Biochemist: The target is the NIF system FeS cluster assembly NifU N-terminal domain-containing protein from Salinisphaera sp. Q1T1-3.

Target sequence: MTGRSPVMAHFLAPAHARCDVDSDQWHADAVIETPGADARGRLFLRVDDQGRLTAAFAAYGPPVVIAVLDGLCARVSGQTVASAQSLMPNDIEQAFCLSATQRYAAVMAIDVLAKALSNLGR

Starting minibinder: DFKEELQKELEEVKEEDPEKALELLREVYENLKKFGPEKYSAENKEILKEVEKEIKELEKALSQ

A model of the two together, with the target as the first chain:
């Protein structure tokens, strides 16, 4: 039996993708676009009364971008803001076994997360 | 590489159950169309082309 890579698994069944992105429930969002990779991602965050995050995304791009954003949302959901702020691109690279040519997706994901987190207090 | 991994899985599935291989290809096709319209991803265009080719070949084989 062949196990699927994290990229394949997340791309085929993205649990945190949203088609209806204009929910009033979100407390913050951010957009990032990577012209060299022809990708655009939007990350949505809300925080509950216990300080825990819920995350979702809407994106267009290669399978690795979709997969990394879905995995980021899964990893951030249930975390505090402080814990989410500690995530680094290398954490994403290792979790998805990204190649050098795929590393940009991890950088994109962490950059959009940082931007969305900075928008939460406002 | 997503494309290489997809091709490897398709080769394995086609040997055991060509109808399941067709289901997988159609699922990949739908997700590529949903997340990778032509404007945003040259990589998705390339994968879509291969997926469409594989779908056509399997449909022909299964109709015989």
């Amino acid at each position: 039996m062949t196990g699927r890579s994290p990229v394949m698994a997340h791309f085929l069944a993205p649990a945190h993708a949203r088609c209806d992105v204009d929910s009033d429930q979100w407390h913050a969002d951010a957009v990032i676009e990577t012209p060299g990779a022809d990708a655009r991602g939007r990350l949505f965050l809300r925080v509950d009364d216990q300080g825990r995050l819920t995350a979702a995304f809407a994106a267009y791009g290669p399978p690795v971008v979709i997969a990394v954003l879905d995995g980021l949302c899964a990893r951030v959901s249930g975390q505090t803001v402080a814990s989410a702020q500690s995530l680094m691109p290398n954490d994403i690279e290792q979790a998805f076994c990204l190649s050098a040519t795929q590393r940009y997706a991890a950088v994109m994901a962490i950059d959009v997360l940082a931007k969305a987190l900075s928008n939460l207090g406002r | 590489d997503f494309k290489e991994e997809l091709q490897k899985e398709l080769e394995e599935v086609k040997e055991e159950d060509p109808e399941k291989a067709l289901e997988l290809l159609r699922e990949v096709y739908e997700n590529l169309k949903k997340f990778g319209p032509e404007k945003y991803s040259a990589e998705n265009k390339e994968i879509l082309k291969e997926v469409e080719k594989e779908i056509k070949e399997l449909e022909k084989a299964l109709s015989q």

Structural biologist: The structures and binding effects discussed here are all computed, and only experiments could confirm them.

Biochemist: What does p.Phe2Lys/p.Glu5Gln do in the binder's first helix?

Structural biologist: It ranks far worse. In the parent sequence, Phe2 rests against the target's Met8, Phe11 and Pro63, while Glu5 hydrogen-bonds to target Ser5 and touches Met8. The variant cannot be placed reliably on the target. A charged lysine probably suits that hydrophobic patch poorly, though either substitution could contribute.

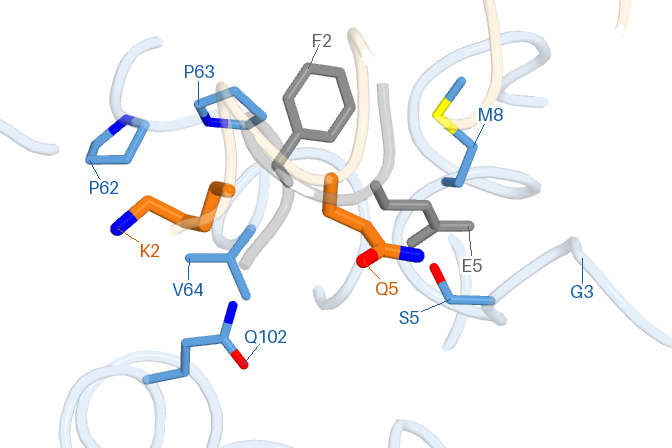
Substitutions p.Phe2Lys/p.Glu5Gln near target Ser5, Met8 and Pro63, with old side chains gray, new ones orange and target residues blue. Dashes in these pictures mark polar contacts in a single prediction; some don't hold up in repeat predictions, and the text doesn't count them.

Biochemist: And p.Asn31Gln, in the second helix?

Structural biologist: Predicted affinity is higher, and this becomes the parent sequence. Asn31 hydrogen-bonds to the backbone of target Phe11 and Leu12 and packs against Phe11. Glutamine gives up the Leu12 bond but now packs against both residues. Its extra methylene may improve the fit while keeping an amide within reach of the backbone.

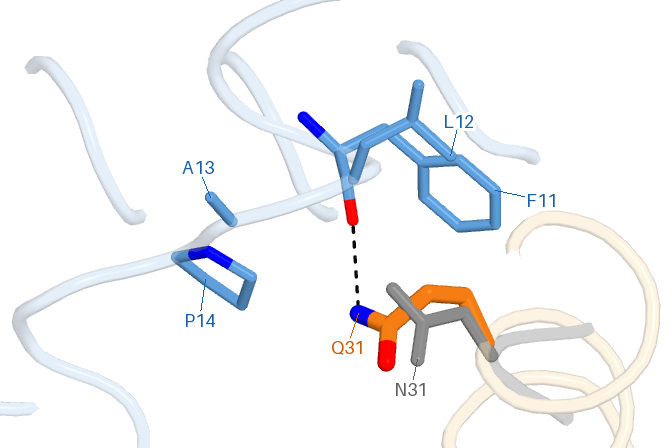
Substitution p.Asn31Gln beside target Phe11 and Leu12.

Biochemist: How does p.Phe2Trp/p.Tyr40His fare?

Structural biologist: That variant ranks worse. Tryptophan keeps contact with target Met8 and Pro63 but loses Phe11, perhaps because the larger ring sits differently. In the binder's loop, Tyr40 only grazes target Ala37 and Asp38, and histidine makes no lasting contact. The two effects cannot be separated.

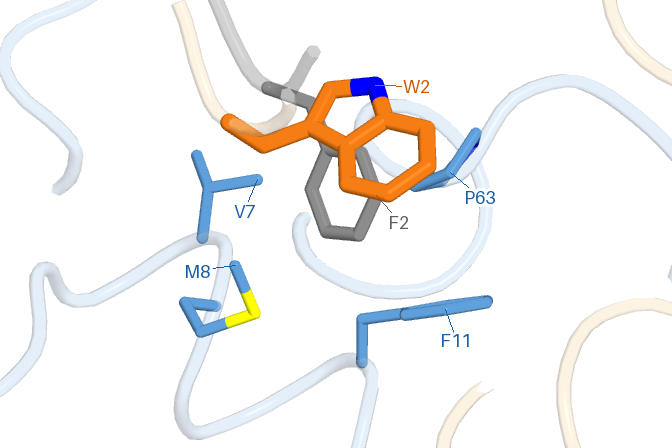
Substitution p.Phe2Trp among target Met8, Phe11 and Pro63.

Biochemist: What about p.Gln31Arg?

Structural biologist: Predicted affinity is much lower. Arginine still packs against target Phe11 and Leu12, its backbone hydrogen bond moves from Phe11 to Leu12, and binder Ser41 gains contact with target Gly61. Those contacts hardly explain the drop, but a long, charged group may be costly against this nonpolar surface.

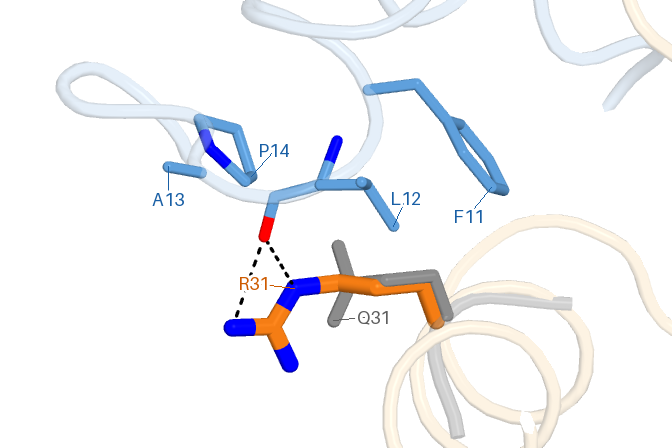
Substitution p.Gln31Arg next to target Phe11 and Leu12.

Biochemist: And the combination p.Gln31Arg/p.Tyr40Pro?

Structural biologist: It also ranks far below the parent sequence. Arginine again bonds to the target's Leu12 backbone, now packing against Phe11 and Pro14, while Pro40 merely brushes target Asp38. Arginine alone brings a large drop, so this says little about the proline.

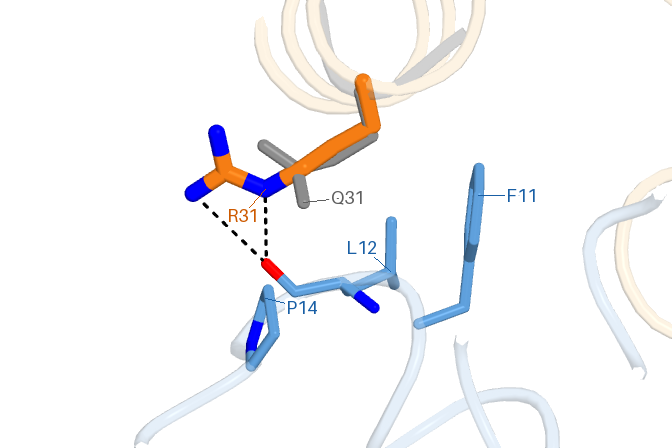
Substitution p.Gln31Arg with target Phe11, Leu12 and Pro14.

Biochemist: What happens with p.Lys34Arg, further along the second helix?

Structural biologist: The ranking is essentially unchanged, so Lys34 stays. Lysine has no persistent contact with the target, and arginine only skims Pro14 and Ala17. Exchanging positive side chains at the rim seems to matter little.

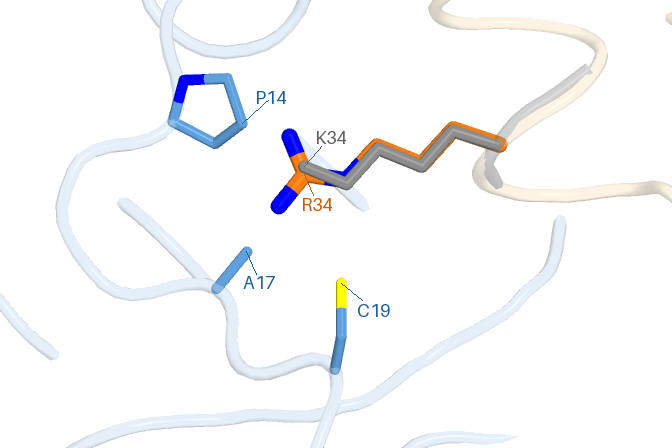
Substitution p.Lys34Arg near target Pro14 and Ala17.

Biochemist: Back in the first helix, what does p.Glu9Asp do?

Structural biologist: Predicted affinity stays about the same. Glu9 forms a salt bridge with target Arg4, whereas the shorter aspartate scarcely reaches Arg4 or Met8. Binder Glu5 also loses its packing and its bond to the target's Ser5 backbone. These polar contacts may be worth little because water competes for them. Glu9 is retained.

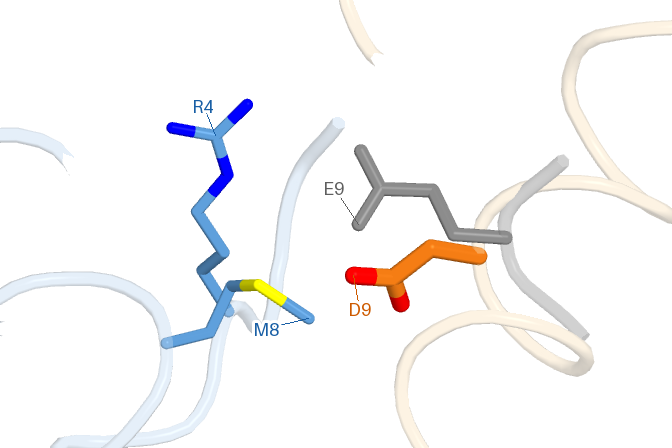
Substitution p.Glu9Asp beside target Arg4 and Met8.

Biochemist: How about p.Gln31Glu?

Structural biologist: This ranks far worse. Glutamate has nearly glutamine's shape and still packs against target Phe11 and Leu12, but the backbone hydrogen bond disappears. The likely reason is that a carboxylate cannot donate to a backbone carbonyl as an amide can, leaving a charge without a partner.

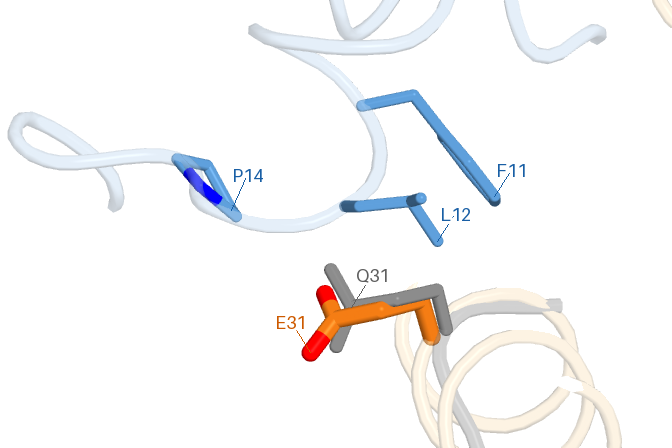
Substitution p.Gln31Glu with target Phe11, Leu12 and Pro14.

Biochemist: What comes of p.Ser41Trp, in the binder's loop?

Structural biologist: There is no real change in rank, and serine stays. Ser41 lightly touches target Asp38 and Pro62, while tryptophan lies against Gly61 and Pro62. Binder Phe35 gains contact with target Phe11, but binder Asn44 loses its hydrogen bond to the Gly61 backbone. The gains and losses may cancel.

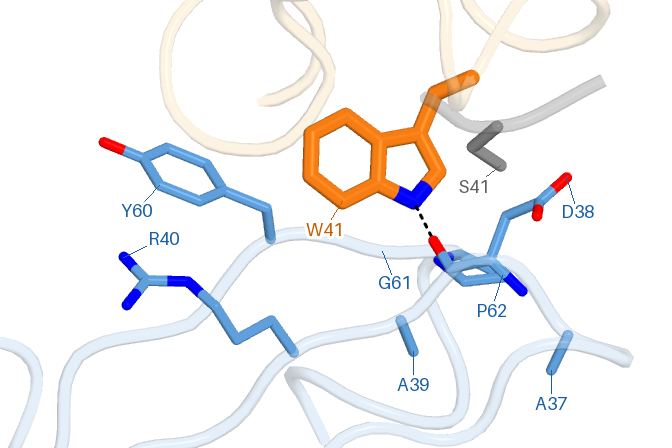
Substitution p.Ser41Trp near target Asp38, Gly61 and Pro62.

Biochemist: And p.Phe2Val/p.Leu24Glu, spanning the first two helices?

Structural biologist: Predicted affinity is far lower. Valine still touches target Met8, Phe11 and Pro63, while position 24 goes from grazing target Arg4 and Leu12 to packing against Met1. The whole binder shifts, bringing its Asn44 and Ile47 onto target Phe11 and its Glu43 onto Pro63. Binder Gln31 loses its hold on Phe11, and binder Phe35 its backbone bond to target Gly61. Those losses plausibly explain the drop, but either substitution could cause the shift.

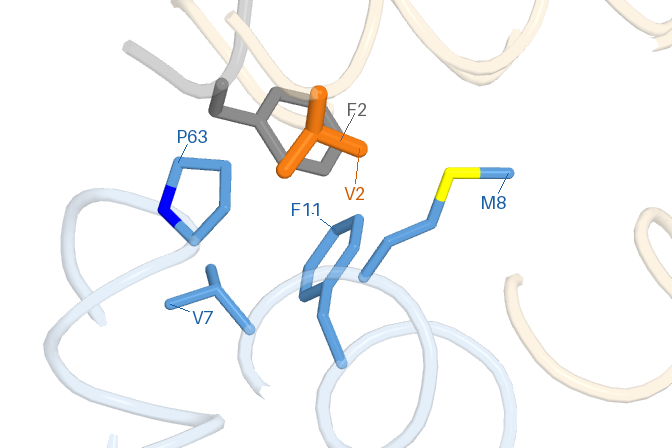
Substitution p.Phe2Val among target Met8, Phe11 and Pro63.

Biochemist: What is the result for p.Asp1His/p.Gln31Ser?

Structural biologist: It ranks much worse. At the binder's N-terminus, either residue just brushes target Gln102. Ser31 still touches target Phe11 but loses the backbone bond and the Leu12 packing. Serine's short reach is the likelier cause, although it is not isolated here.

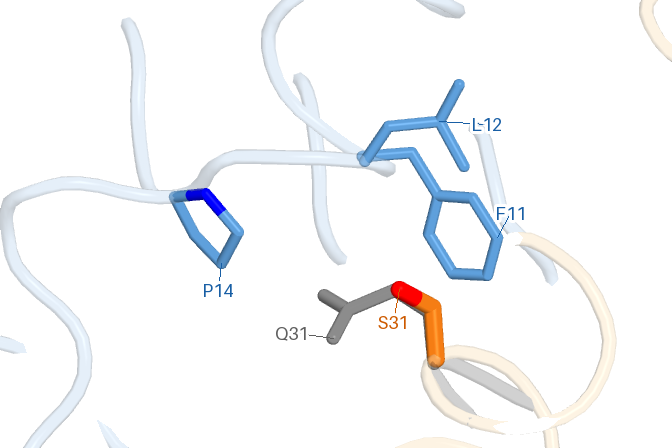
Substitution p.Gln31Ser beside target Phe11 and Leu12.

Biochemist: What about p.Pro37Gly/p.Glu57Leu, in the loop and third helix?

Structural biologist: The variant ranks better and becomes the parent sequence, with Gln31 still in place. The contacts do not explain why. Position 37 only grazes target Tyr60 before and after, position 57 has no stable target contact, and binder Glu5 actually loses its packing and its bond to the target's Ser5 backbone. Glycine might relax the loop, or leucine might favor the helix, but neither can be credited alone.

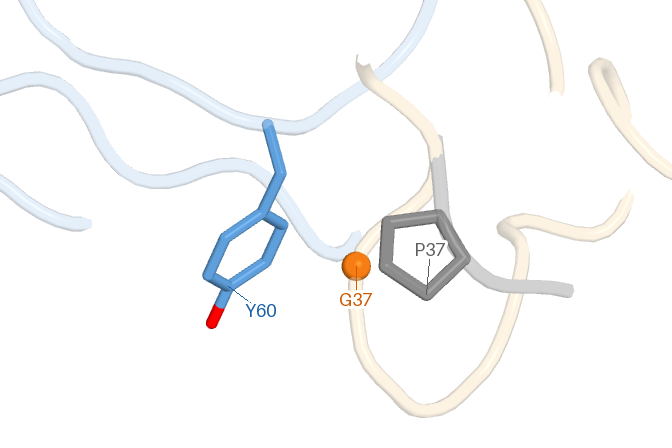
Substitution p.Pro37Gly near target Tyr60.

Biochemist: How does p.Glu5Pro compare?

Structural biologist: Its predicted affinity is lower. Glu5's remaining hydrogen bond to target Ser5 goes, and proline makes only glancing contact with Ser5 and Met8, though binder Val28 gains packing against target Leu12. Proline also lacks a backbone NH and may distort the helix near binder Phe2.

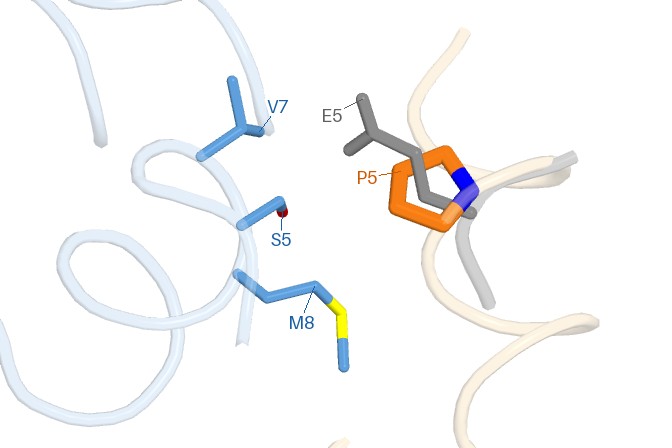
Substitution p.Glu5Pro beside target Ser5 and Met8.

Biochemist: And p.Phe2Ile/p.Phe35Val?

Structural biologist: That ranks far worse. Ile2 keeps target Met8 and Pro63 but trades Phe11 for Val7. In the second helix, Phe35 packs against target Pro14, Ala17 and Ile66, and its backbone bonds to that of Gly61. Valine keeps only Ile66. Binder Gln31 also leaves target Leu12 and binder Ile47 leaves Pro63, although Glu5 recovers some contacts. The smaller, branched side chains probably underfill these sites, in unknown shares.

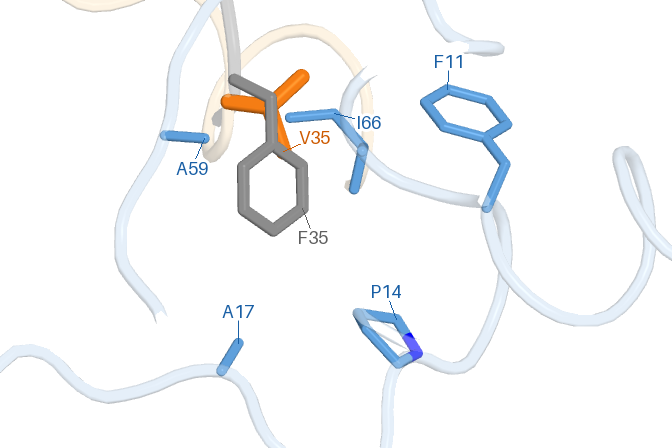
Substitution p.Phe35Val among target Pro14, Ala17 and Ile66.

Biochemist: What does p.Phe35Ile do by itself?

Structural biologist: It ranks worse. Isoleucine touches target Phe11 and Ile66 but loses Pro14, Ala17 and the Gly61 backbone bond. New packing of binder Glu27 and Val28 against target Leu12 does not compensate. Hydrophobicity alone seems insufficient here, and the ring's reach probably matters.

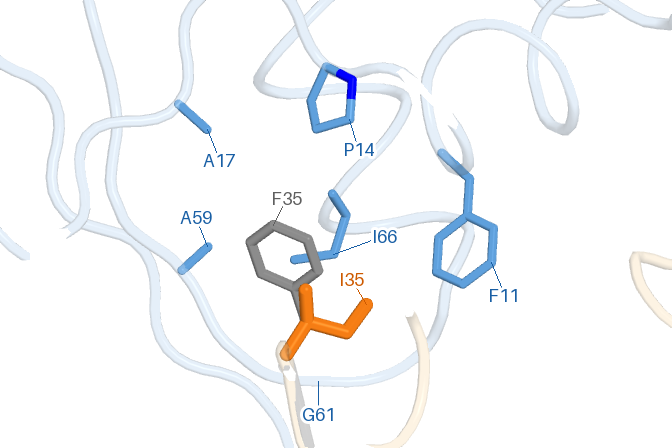
Substitution p.Phe35Ile with target Phe11, Pro14, Ala17, Gly61 and Ile66.

Biochemist: What about p.Ser41Phe?

Structural biologist: Predicted affinity falls sharply. In this parent sequence Ser41 packs against target Pro62, whereas phenylalanine finds no consistent contact. The binder's Leu6, Asn44 and Ile47 lose their contacts with target Met8, Gly61 and Pro63, respectively, despite gains at binder Glu5 and Tyr40. Bulk alone cannot explain this, since tryptophan is tolerated in the earlier parent sequence. The loop's Gly37 may alter what fits.

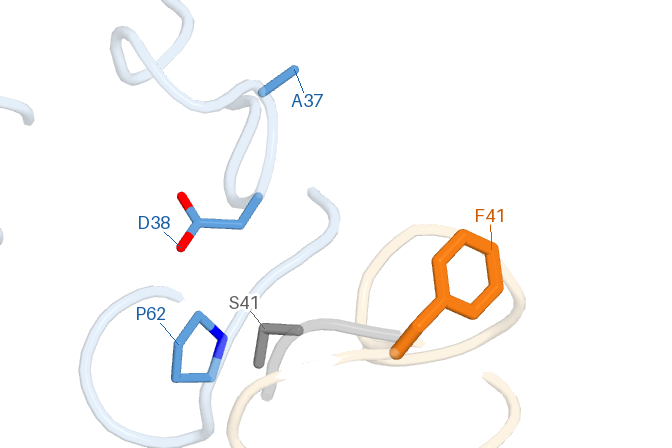
Substitution p.Ser41Phe near target Asp38 and Pro62.

Biochemist: How do the charge reversals p.Arg26Glu/p.Glu27Lys turn out?

Structural biologist: The variant ranks about level with the parent sequence and is not carried forward. Position 26, in the second helix, makes no sustained target contact either way. Lys27 packs against target Leu12, which glutamate only skims, but that peripheral contact brings no evident benefit.

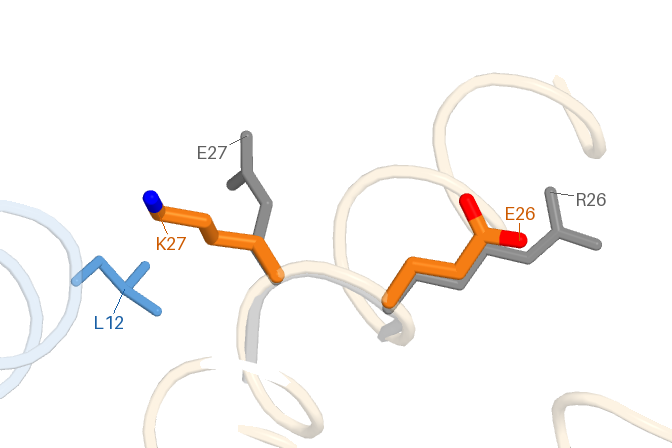
Substitutions p.Arg26Glu/p.Glu27Lys with target Leu12.

Biochemist: And p.Phe2His?

Structural biologist: Much lower predicted affinity. Histidine keeps target Pro63 and picks up Val64 but abandons Met8 and Phe11. The binder's Ser41 and Ile47 also lose contact with target Pro62 and Pro63. This substitution isolates position 2, and suggests that a smaller, polar ring cannot replace phenylalanine on that hydrophobic patch.

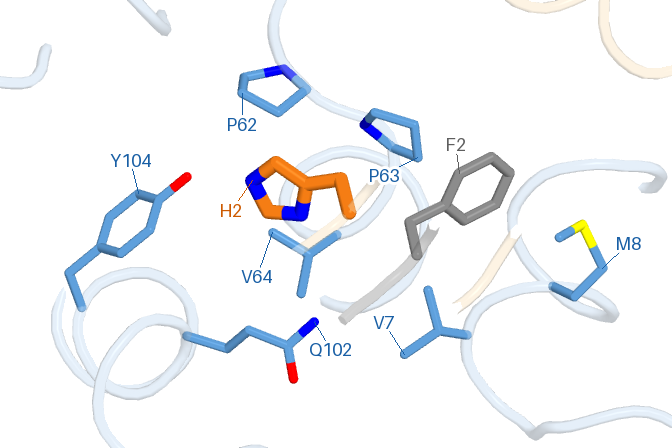
Substitution p.Phe2His near target Met8, Pro63 and Val64.

Biochemist: What happens with p.Asn44Asp, in the third helix?

Structural biologist: Predicted affinity is roughly unchanged, so Asn44 stays. Its hydrogen bond to the target's Gly61 backbone disappears, and aspartate only brushes Gly61, Pro62 and Pro63. Meanwhile, binder Glu5 regains its backbone bond to target Ser5 and its packing against Ser5 and Met8. The lost bond is apparently either minor or offset.

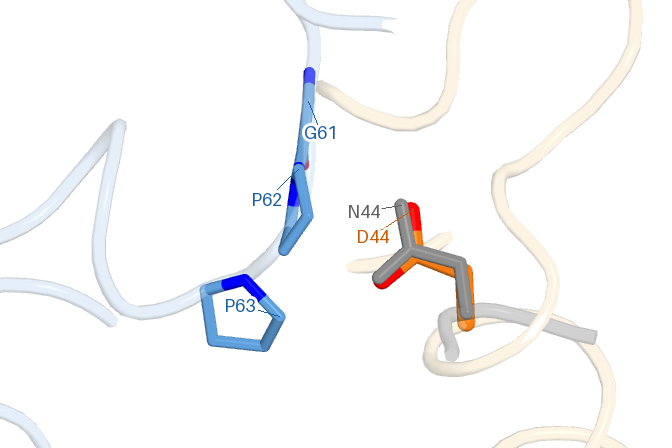
Substitution p.Asn44Asp beside target Gly61, Pro62 and Pro63.

Biochemist: Which design is best overall?

Structural biologist: The one carrying p.Asn31Gln/p.Pro37Gly/p.Glu57Leu. It ranks far better than the starting design, and its interface is modelled with confidence.

Its sequence is: DFKEELQKELEEVKEEDPEKALELLREVYEQLKKFGGEKYSAENKEILKEVEKEIKLLEKALSQ

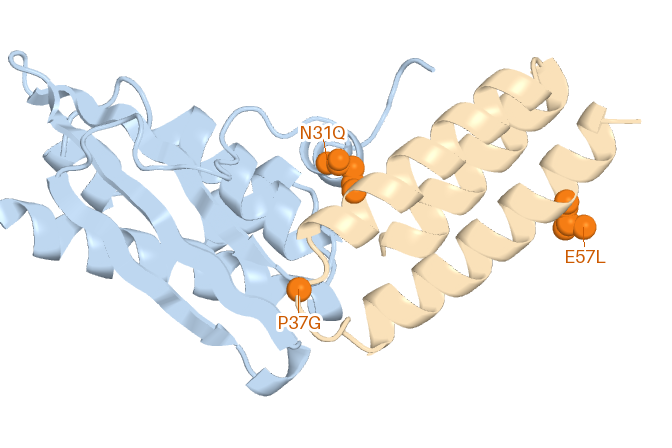
The final complex, with the target pale blue, the binder pale orange and side chains that differ from the start as orange spheres.

Biochemist: So what does this target want from a binder?

Structural biologist: The predictions favor hydrophobic coverage of the target's Met8, Phe11 and Pro63, supplied by binder Phe2 with support from Leu6, Leu32 and Ile47. They favor another phenylalanine at binder position 35, spanning target Pro14, Ala17 and Ile66 while its backbone bonds to Gly61. At binder position 31 they prefer a neutral amide, especially glutamine, which can bond to the target's Phe11 backbone and pack against Leu12. Binder Gly37 and Leu57 are favored as a pair, for reasons that remain unclear.

The binder's rim looks more forgiving: Glu9's salt bridge and Asn44's hydrogen bond can each go with little predicted cost, and extra glancing contacts add little. The predictions argue against a charge at binder position 31, a polar ring at 2, a branched aliphatic side chain at 35, proline at 5, and phenylalanine at 41 in the glycine-containing loop.